Shaping a nanobody interface against an antibiotic biosynthesis monooxygenase

The starting design is a nanobody that meets an antibiotic biosynthesis monooxygenase from Gammaproteobacteria mainly through its three CDR loops. All structures and binding effects described here are inferred by computation, not measured. Residues are numbered sequentially along each chain, without an antibody numbering scheme.

Target sequence: MLGIVAVLQAQAGKGDALAAEMNKIAAEVRKEEGNHAYNVHQSLDDKDVVMIYEQYTDQAALEAHRENMKGLGGGLKDLLAGRPDVKLFQLAQ

Starting nanobody: EVQLVESGGGLVQAGESLRLSCAASGSISNALELGWYRQPPGKQREGVAAIKLNGGTKYAESVKGRFAISKANAKNTVYLQMNSLRPEDTAVYYCKVEGYLEDYWGQGTQVTVSS

This is the structural model for those sequences.
Amino acid sequence: MLGIVAVLQAQAGKGDALAAEMNKIAAEVRKEEGNHAYNVHQSLDDKDVVMIYEQYTDQAALEAHRENMKGLGGGLKDLLAGRPDVKLFQLAQ
Amino acid sequence: EVQLVESGGGLVQAGESLRLSCAASGSISNALELGWYRQPPGKQREGVAAIKLNGGTKYAESVKGRFAISKANAKNTVYLQMNSLRPEDTAVYYCKVEGYLEDYWGQGTQVTVSS
């Protein structure tokens, strides 16, 4: 089980719009067989900072997610201020 | 955001060895796949070797037993050790980093193996 923390910086004042767009994407990502979580959060300190917590079965599930995202992310360019900061984790058990 | 620079290519004789290096400008520890590809003269780019997220390796059949891929996360560097080189290994060799949603490619380094 792989975990992902993705931190997204919205353009100034676009945090609510970014969170809404990410929730639309989340609905499609949750249809992926290997996705176990895709949860959108806004920072309590800065509404223009959005965090996504994600879980996937394994690397094959992540590859499938990469393919699915090719059709989903087109509306994000005008909302993001930069590249997402992404960190990958292995479930510790 | 990640830039890749290959080095270590050159002209060698058949049977000799080369070690290619790929220096990344950012962390490679979380890459889904790290790989080496090559483009022989007049041919399509083909996969040579890869390291998966779980540390597992894969190789093209033509290079198994001769080439070894490795990485040094602390140095953000991927390596390809190429032993027992053959003229058919002549190609431009490219480093690839498969990130979470994006792929990064190097500029390529020329390897020429003369008989």
């Amino acid at each position: 089980m792989l975990g992902i923390v993705a931190v997204l910086q919205a353009q100034a004042g676009k945090g609510d719009a970014l969170a809404a767009e990410m929730n639309k994407i989340a609905a499609e990502v949750r249809k992926e067989e290997g996705n176990h979580a895709y949860n959108v959060h806004q920072s309590l300190d800065d509404k223009d900072v959005v965090m996504i917590y994600e879980q996937y079965t394994d690397q094959a599930a992540l590859e499938a997610h990469r393919e699915n995202m090719k059709g989903l992310g087109g509306g994000l360019k005008d909302l993001l201020a930069g590249r997402p900061d992404v960190k990958l984790f292995q479930l510790a058990q | 955001e990640v830039q890749l620079v290959e080095s270590g290519g050159g002209l060698v004789q058949a049977g000799e060895s080369l070690r290619l290096s790929c220096a990344a400008s950012g962390s490679i520890s979380n890459a889904l796949e790290l790989g080496w590809y090559r483009q022989p003269p007049g041919k399509q780019r083909e996969g040579v070797a890869a390291i998966k997220l779980n540390g597992g390796t894969k190789y093209a059949e033509s290079v198994k037993g001769r080439f070894a891929i490795s990485k040094a996360n602390a140095k953000n560097t991927v390596y390809l050790q190429m032993n027992s080189l053959r003229p058919e290994d002549t190609a431009v060799y490219y480093c690839k980093v498969e990130g979470y949603l994006e792929d990064y490619w190097g500029q390529g380094t020329q390897v020429t193996v003369s008989s």

The binder's L32 (CDR1) and L53 (CDR2) lie near Q59 on a target helix, while its N30 (CDR1) touches the strand residue L88. From CDR3, Y100 reaches between helix and strands to target I4, E54, H65 and V86. Nearby, binder E98 and D103 form salt bridges with target R66, and binder E102 forms one with R83 in a target loop.

Following S29->T + Y100->L, predicted affinity increases over the starting design. Binder position 29 has no steady contact either way. L100 gives up the tyrosine's hydrogen bonds to target E54 and H65 and rests against target V86 and L88, a nonpolar patch that plausibly suits leucine. Both edits are carried forward, though their effects cannot be separated.

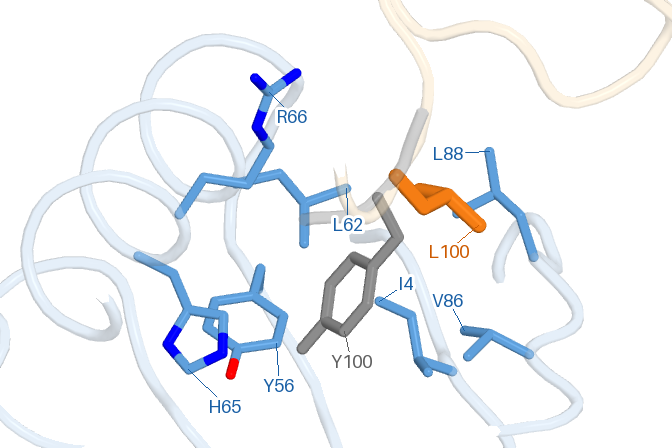
Binder Y100->L near target I4, H65, V86 and L88, with the old side chain gray, the new one orange and target residues blue. Throughout, dashed lines are the polar contacts of just the one model drawn; the discussion ignores those that don't recur across predictions.

The modeled complex suggests that L32->I tightens binding relative to the best design so far. The binder's leucine touches target L62 and makes a backbone hydrogen bond to Q59. Isoleucine loses that bond but lies against Q59, L62 and E63, so its earlier branch point may fit the helix surface better. The edit is kept.

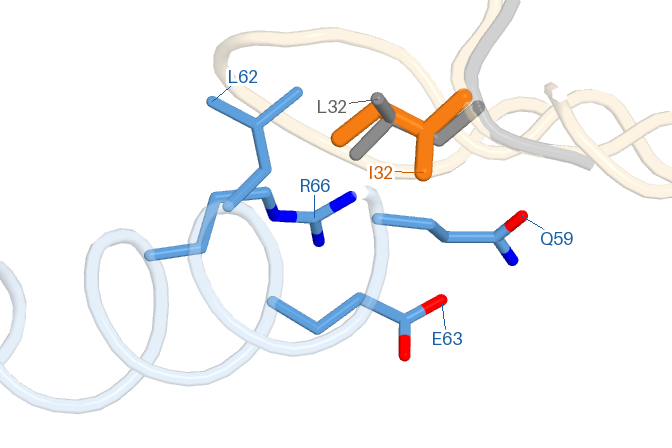
Binder L32->I beside target Q59, L62 and E63.

Predicted binding after L100->F is weaker, so leucine stays. The binder's new ring retains target V86 and L88, reaches I4, L62 and H65, and comes with a backbone hydrogen bond to R66. These broader contacts do not explain the loss.

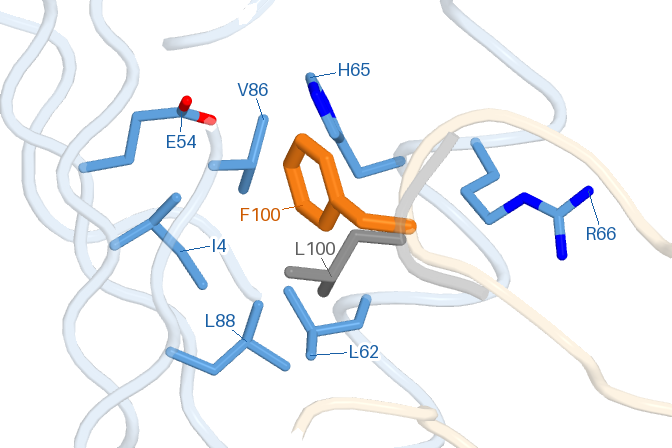
Binder L100->F among target I4, L62, H65, V86 and L88.

Once N30->S + I32->L + L100->Y is introduced, the modeled interaction weakens greatly. Binder N30 hydrogen-bonds to the backbone of target L88, which the shorter serine only grazes. Binder Y100 regains its bonds to target E54 and H65, but L32 gives up the isoleucine's fit along the helix, reversing a favorable edit.

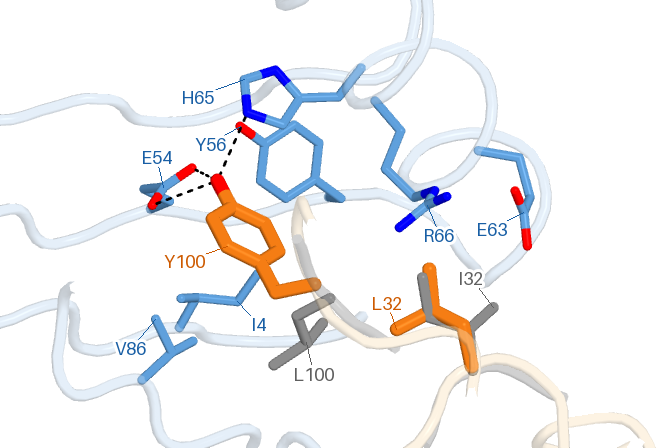
Binder L100->Y and I32->L near target E54, E63, H65 and R66.

With I32->M + G99->Q + L101->K in place, binding is expected to be far weaker than for the best design so far. The variant cannot be placed reliably, so its contacts are unknown. It may suffer from crowding where binder G99 bonds to target R66, or from a charge where binder L101 meets the nonpolar target P84 and V86.

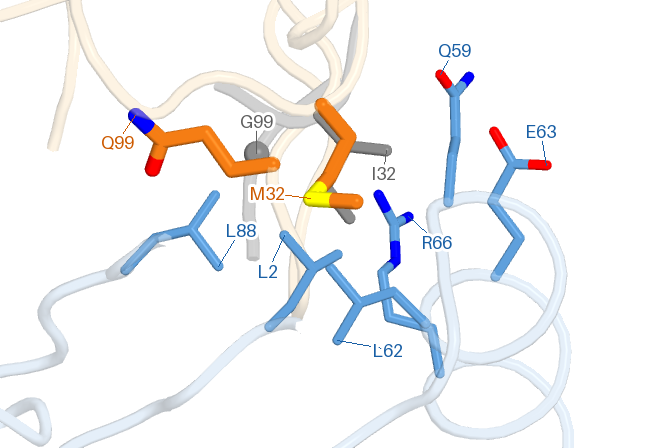
Binder I32->M and G99->Q overlaid on the earlier pose, near target Q59, L62 and R66.

Computed affinity following D103->E decreases sharply, and no dependable binding position emerges. Binder D103 forms a salt bridge with target R66. Glutamate keeps the charge and adds only a methylene group, which suggests that side-chain length matters here.

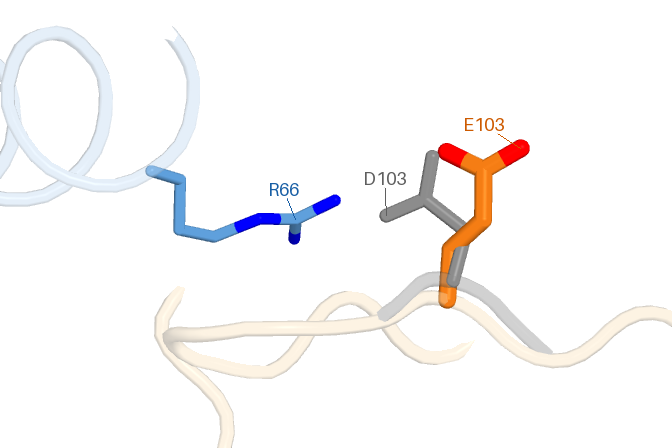
Binder D103->E overlaid on the earlier pose, beside target R66.

The model suggests that E33->Q + E102->S loosens binding. Binder Q33 preserves the hydrogen bond to target Q59 and removes a negative charge near target E63. Binder S102, however, loses the salt bridge to target R83 and only brushes R66, which is the likelier cost.

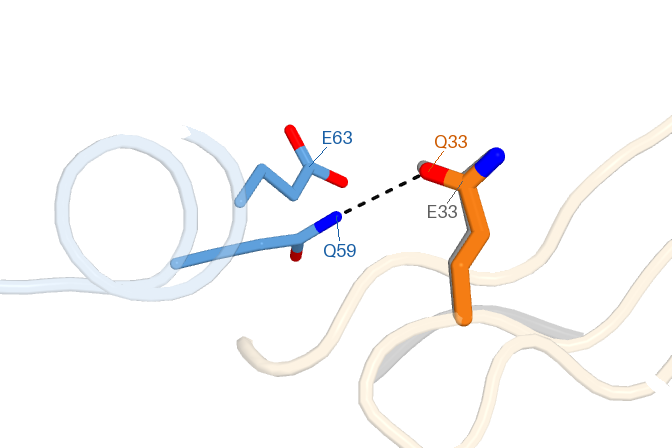
Binder E33->Q beside target Q59 and E63.

Binding after T29->S + E98->R + L100->Y is predicted to be much weaker. Binder position 29 still has no steady partner. Binder E98 is attracted by target R66 and repelled by target E63, and arginine simply swaps those relationships. Binder Y100 recovers its hydrogen bonds, while I32 loses its packing against the target helix, perhaps a cost of the rearrangement.

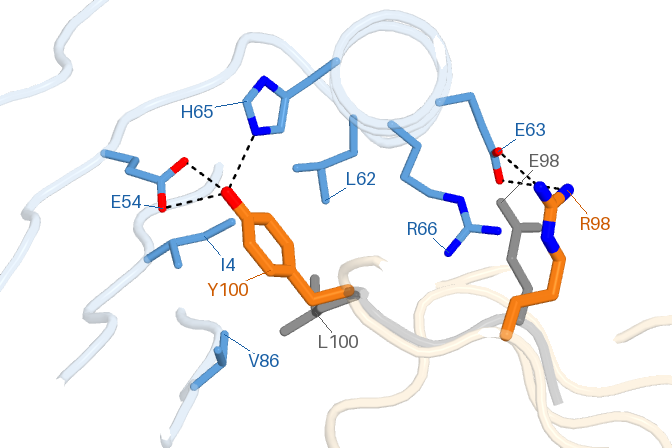
Binder L100->Y and E98->R near target E54, E63, H65 and R66.

Once N30->G + E102->L + Y104->W is introduced, the predicted interaction weakens greatly, and the binder's placement becomes uncertain. The replaced side chains all make polar links: binder N30 to the backbone of target L88, and binder E102 and Y104 to target R83. Losing these together could account for the result.

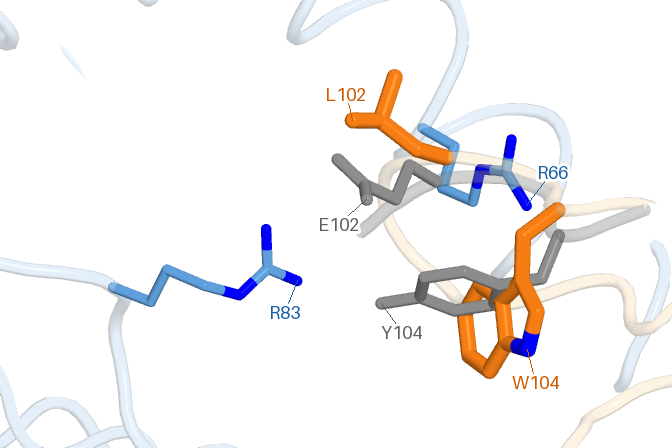
Binder E102->L and Y104->W overlaid on the earlier pose, near target R66 and R83.

With N30->Y + G99->A in place, modeled binding is weaker than for the best design so far. Binder Y30 loses the asparagine's hydrogen bond and only skims target V86 and L88. Binder A99 keeps the backbone bond to target R66, but the binder's L100 shifts from target L88 toward I4, and its I32 leaves target E63.

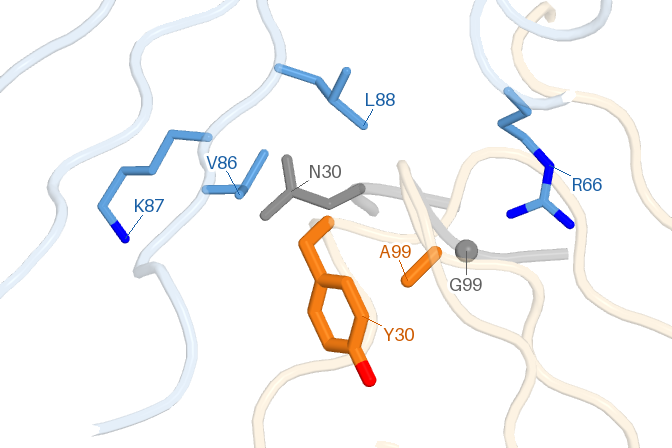
Binder N30->Y and G99->A near target R66, V86 and L88.

Predicted affinity following G99->A + L101->F decreases. Binder F101 touches target P84 and V86 just as leucine does, and binder A99 still bonds to target R66. The same shifts at binder L100 and I32 recur, hinting that the added methyl group at 99 alters how the loop sits.

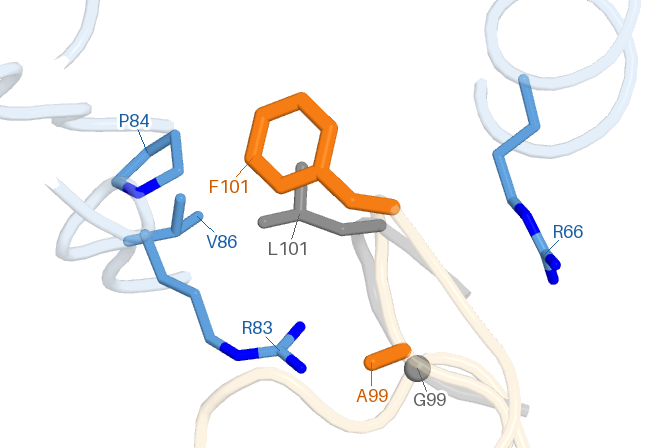
Binder L101->F and G99->A near target R66, P84 and V86.

The modeled complex suggests that I32->L + G99->A greatly loosens binding. Binder L32 loses contact with target E63, and the hydrogen bonds from binder N30 to target L88 and from binder E33 to target Q59 disappear. Although A99 keeps its backbone bond, CDR1 seems less well seated.

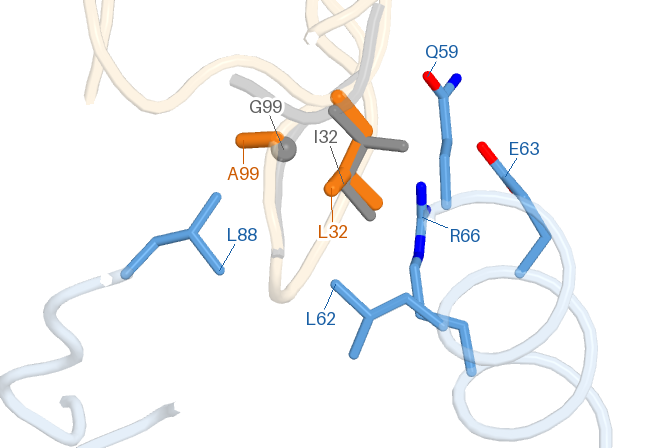
Binder I32->L and G99->A near target Q59, L62, E63 and R66.

Computed binding after E98->M is about the same, and the edit is not kept. The binder's methionine still lies against target E63 but loses both the repulsion from it and the salt bridge to target R66. These effects may roughly cancel, suggesting that this position needs no charge.

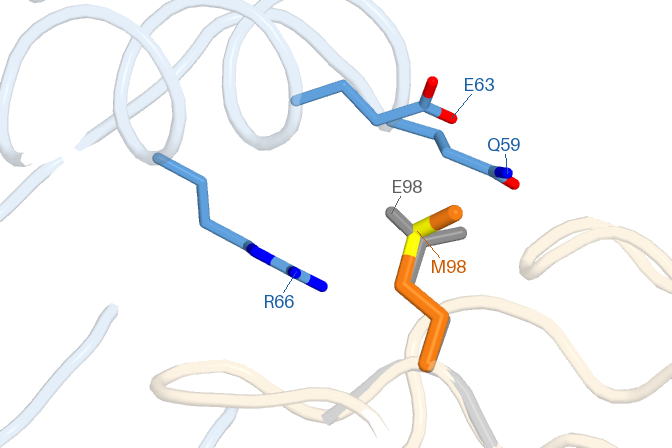
Binder E98->M near target E63 and R66.

Once I32->M + G99->N + D103->Y is introduced, the expected interaction weakens greatly, with no trustworthy model of the complex. Tyrosine cannot replace binder D103's salt bridge to target R66, and the other edits alter residues that meet the same helix. Any of these could be responsible.

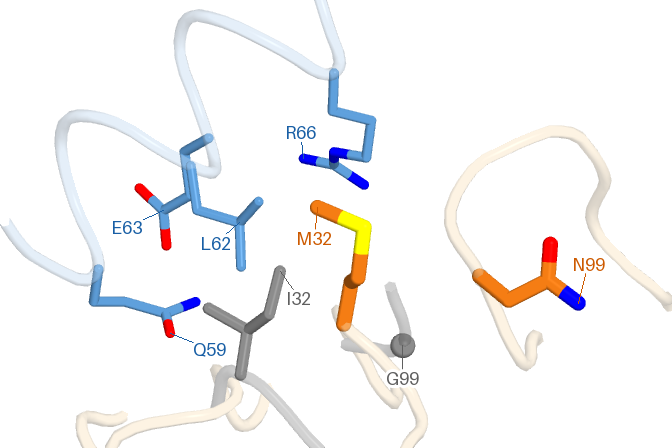
Binder I32->M and G99->N overlaid on the earlier pose, near target Q59, L62 and R66.

With N30->D + E98->Y + L100->F in place, predicted binding is stronger than for the best design so far, and all three edits are carried forward. Binder D30 trades the bond to target L88 for a salt bridge to R83 and contact with V86, and binder T29 now hydrogen-bonds to that valine's backbone. Binder Y98 lies against target E63 and R66 with no charge conflict, while binder F100 touches target I4, L62, H65 and V86. Because L100->F alone is unfavorable, the gain presumably depends on one or both accompanying edits.

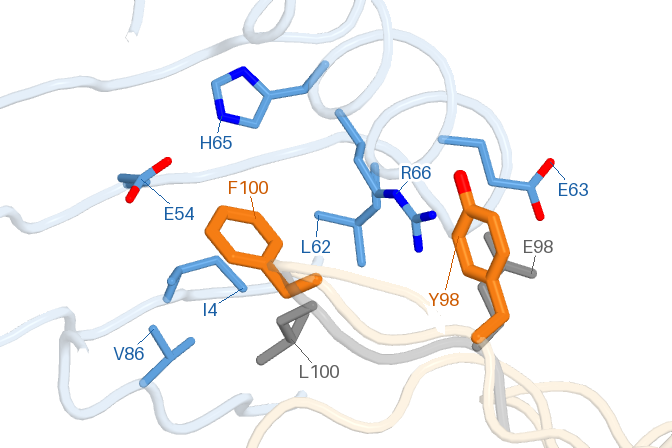
Binder L100->F and E98->Y among target I4, L62, E63, H65, R66 and V86.

Against this new reference, computed affinity following T29->N + E33->S + L53->H decreases sharply, and the binding position is unresolved. The edits may disturb the hydrogen bonds from binder T29 to target V86 and from binder E33 to target Q59. They also put a polar ring where binder L53 meets the nonpolar target L2 and L88.

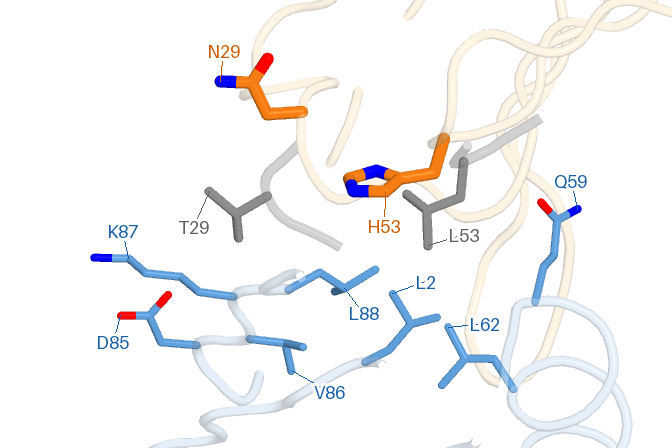
Binder L53->H and T29->N overlaid on the earlier pose, near target L2, Q59, V86 and L88.

The model suggests that I32->T + L53->I + Y98->F greatly loosens binding, leaving the arrangement of the complex in doubt. The binder gains a polar group beside target L62, changes its branching beside target L2 and L88, and loses a hydroxyl from the ring beside target E63 and R66. Which of these modest changes matters is unclear.

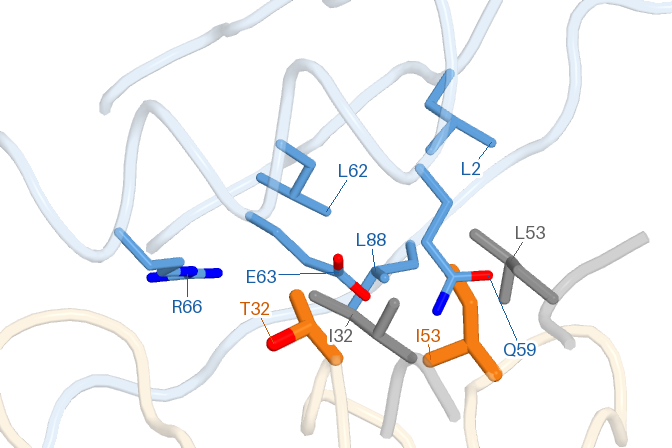
Binder L53->I and I32->T near target L2, Q59, L62 and L88.

Predicted binding after E33->S + L101->D is far weaker. Binder S33 scarcely reaches target Q59, losing the hydrogen bond. Binder D101 only grazes target P84 and V86, a nonpolar surface probably ill suited to a carboxylate, and binder L53 loses touch with target L2.

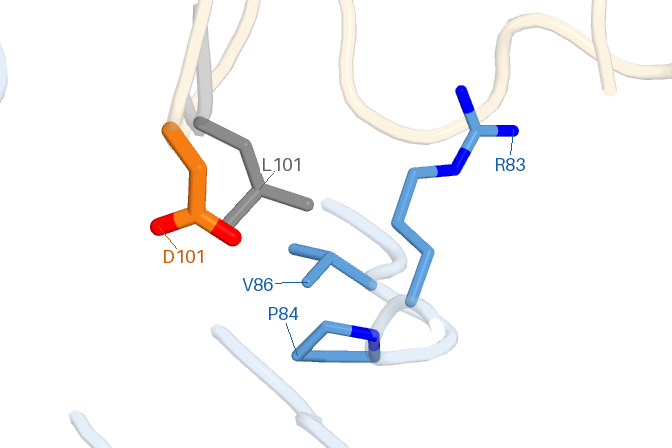
Binder L101->D beside target R83, P84 and V86.

The best design overall carries S29->T + N30->D + L32->I + E98->Y + Y100->F. Its interface is modeled with confidence, and it is predicted to bind far more strongly than the starting design.

Final nanobody: EVQLVESGGGLVQAGESLRLSCAASGSITDAIELGWYRQPPGKQREGVAAIKLNGGTKYAESVKGRFAISKANAKNTVYLQMNSLRPEDTAVYYCKVYGFLEDYWGQGTQVTVSS

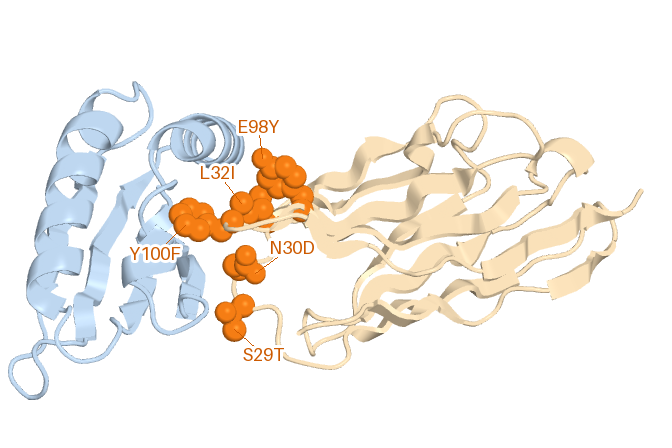
The final complex, with the target pale blue, the binder pale orange and side chains that differ from the start as orange spheres.

For this target, the predictions favor a nonpolar center with well-placed polar partners around it. The center uses isoleucine at binder position 32 against target Q59 and L62, and leucines at binder 53 and 101 against target L2, L88, P84 and V86. Binder position 100 suits leucine, or phenylalanine when D30 and Y98 accompany it. Around these, the binder's D103 pairs with target R66, its D30, E102 and Y104 engage target R83, and its T29 and E33 hydrogen-bond to target V86 and Q59. Binder position 98, between opposite target charges, accepts a large neutral side chain.

The clearest edits to avoid in the binder are lengthening D103 and returning to leucine at 32. The predictions also disfavor replacing G99, placing a charge at 101, removing the acid at 102 and restoring tyrosine at 100, though that evidence comes only from combined edits.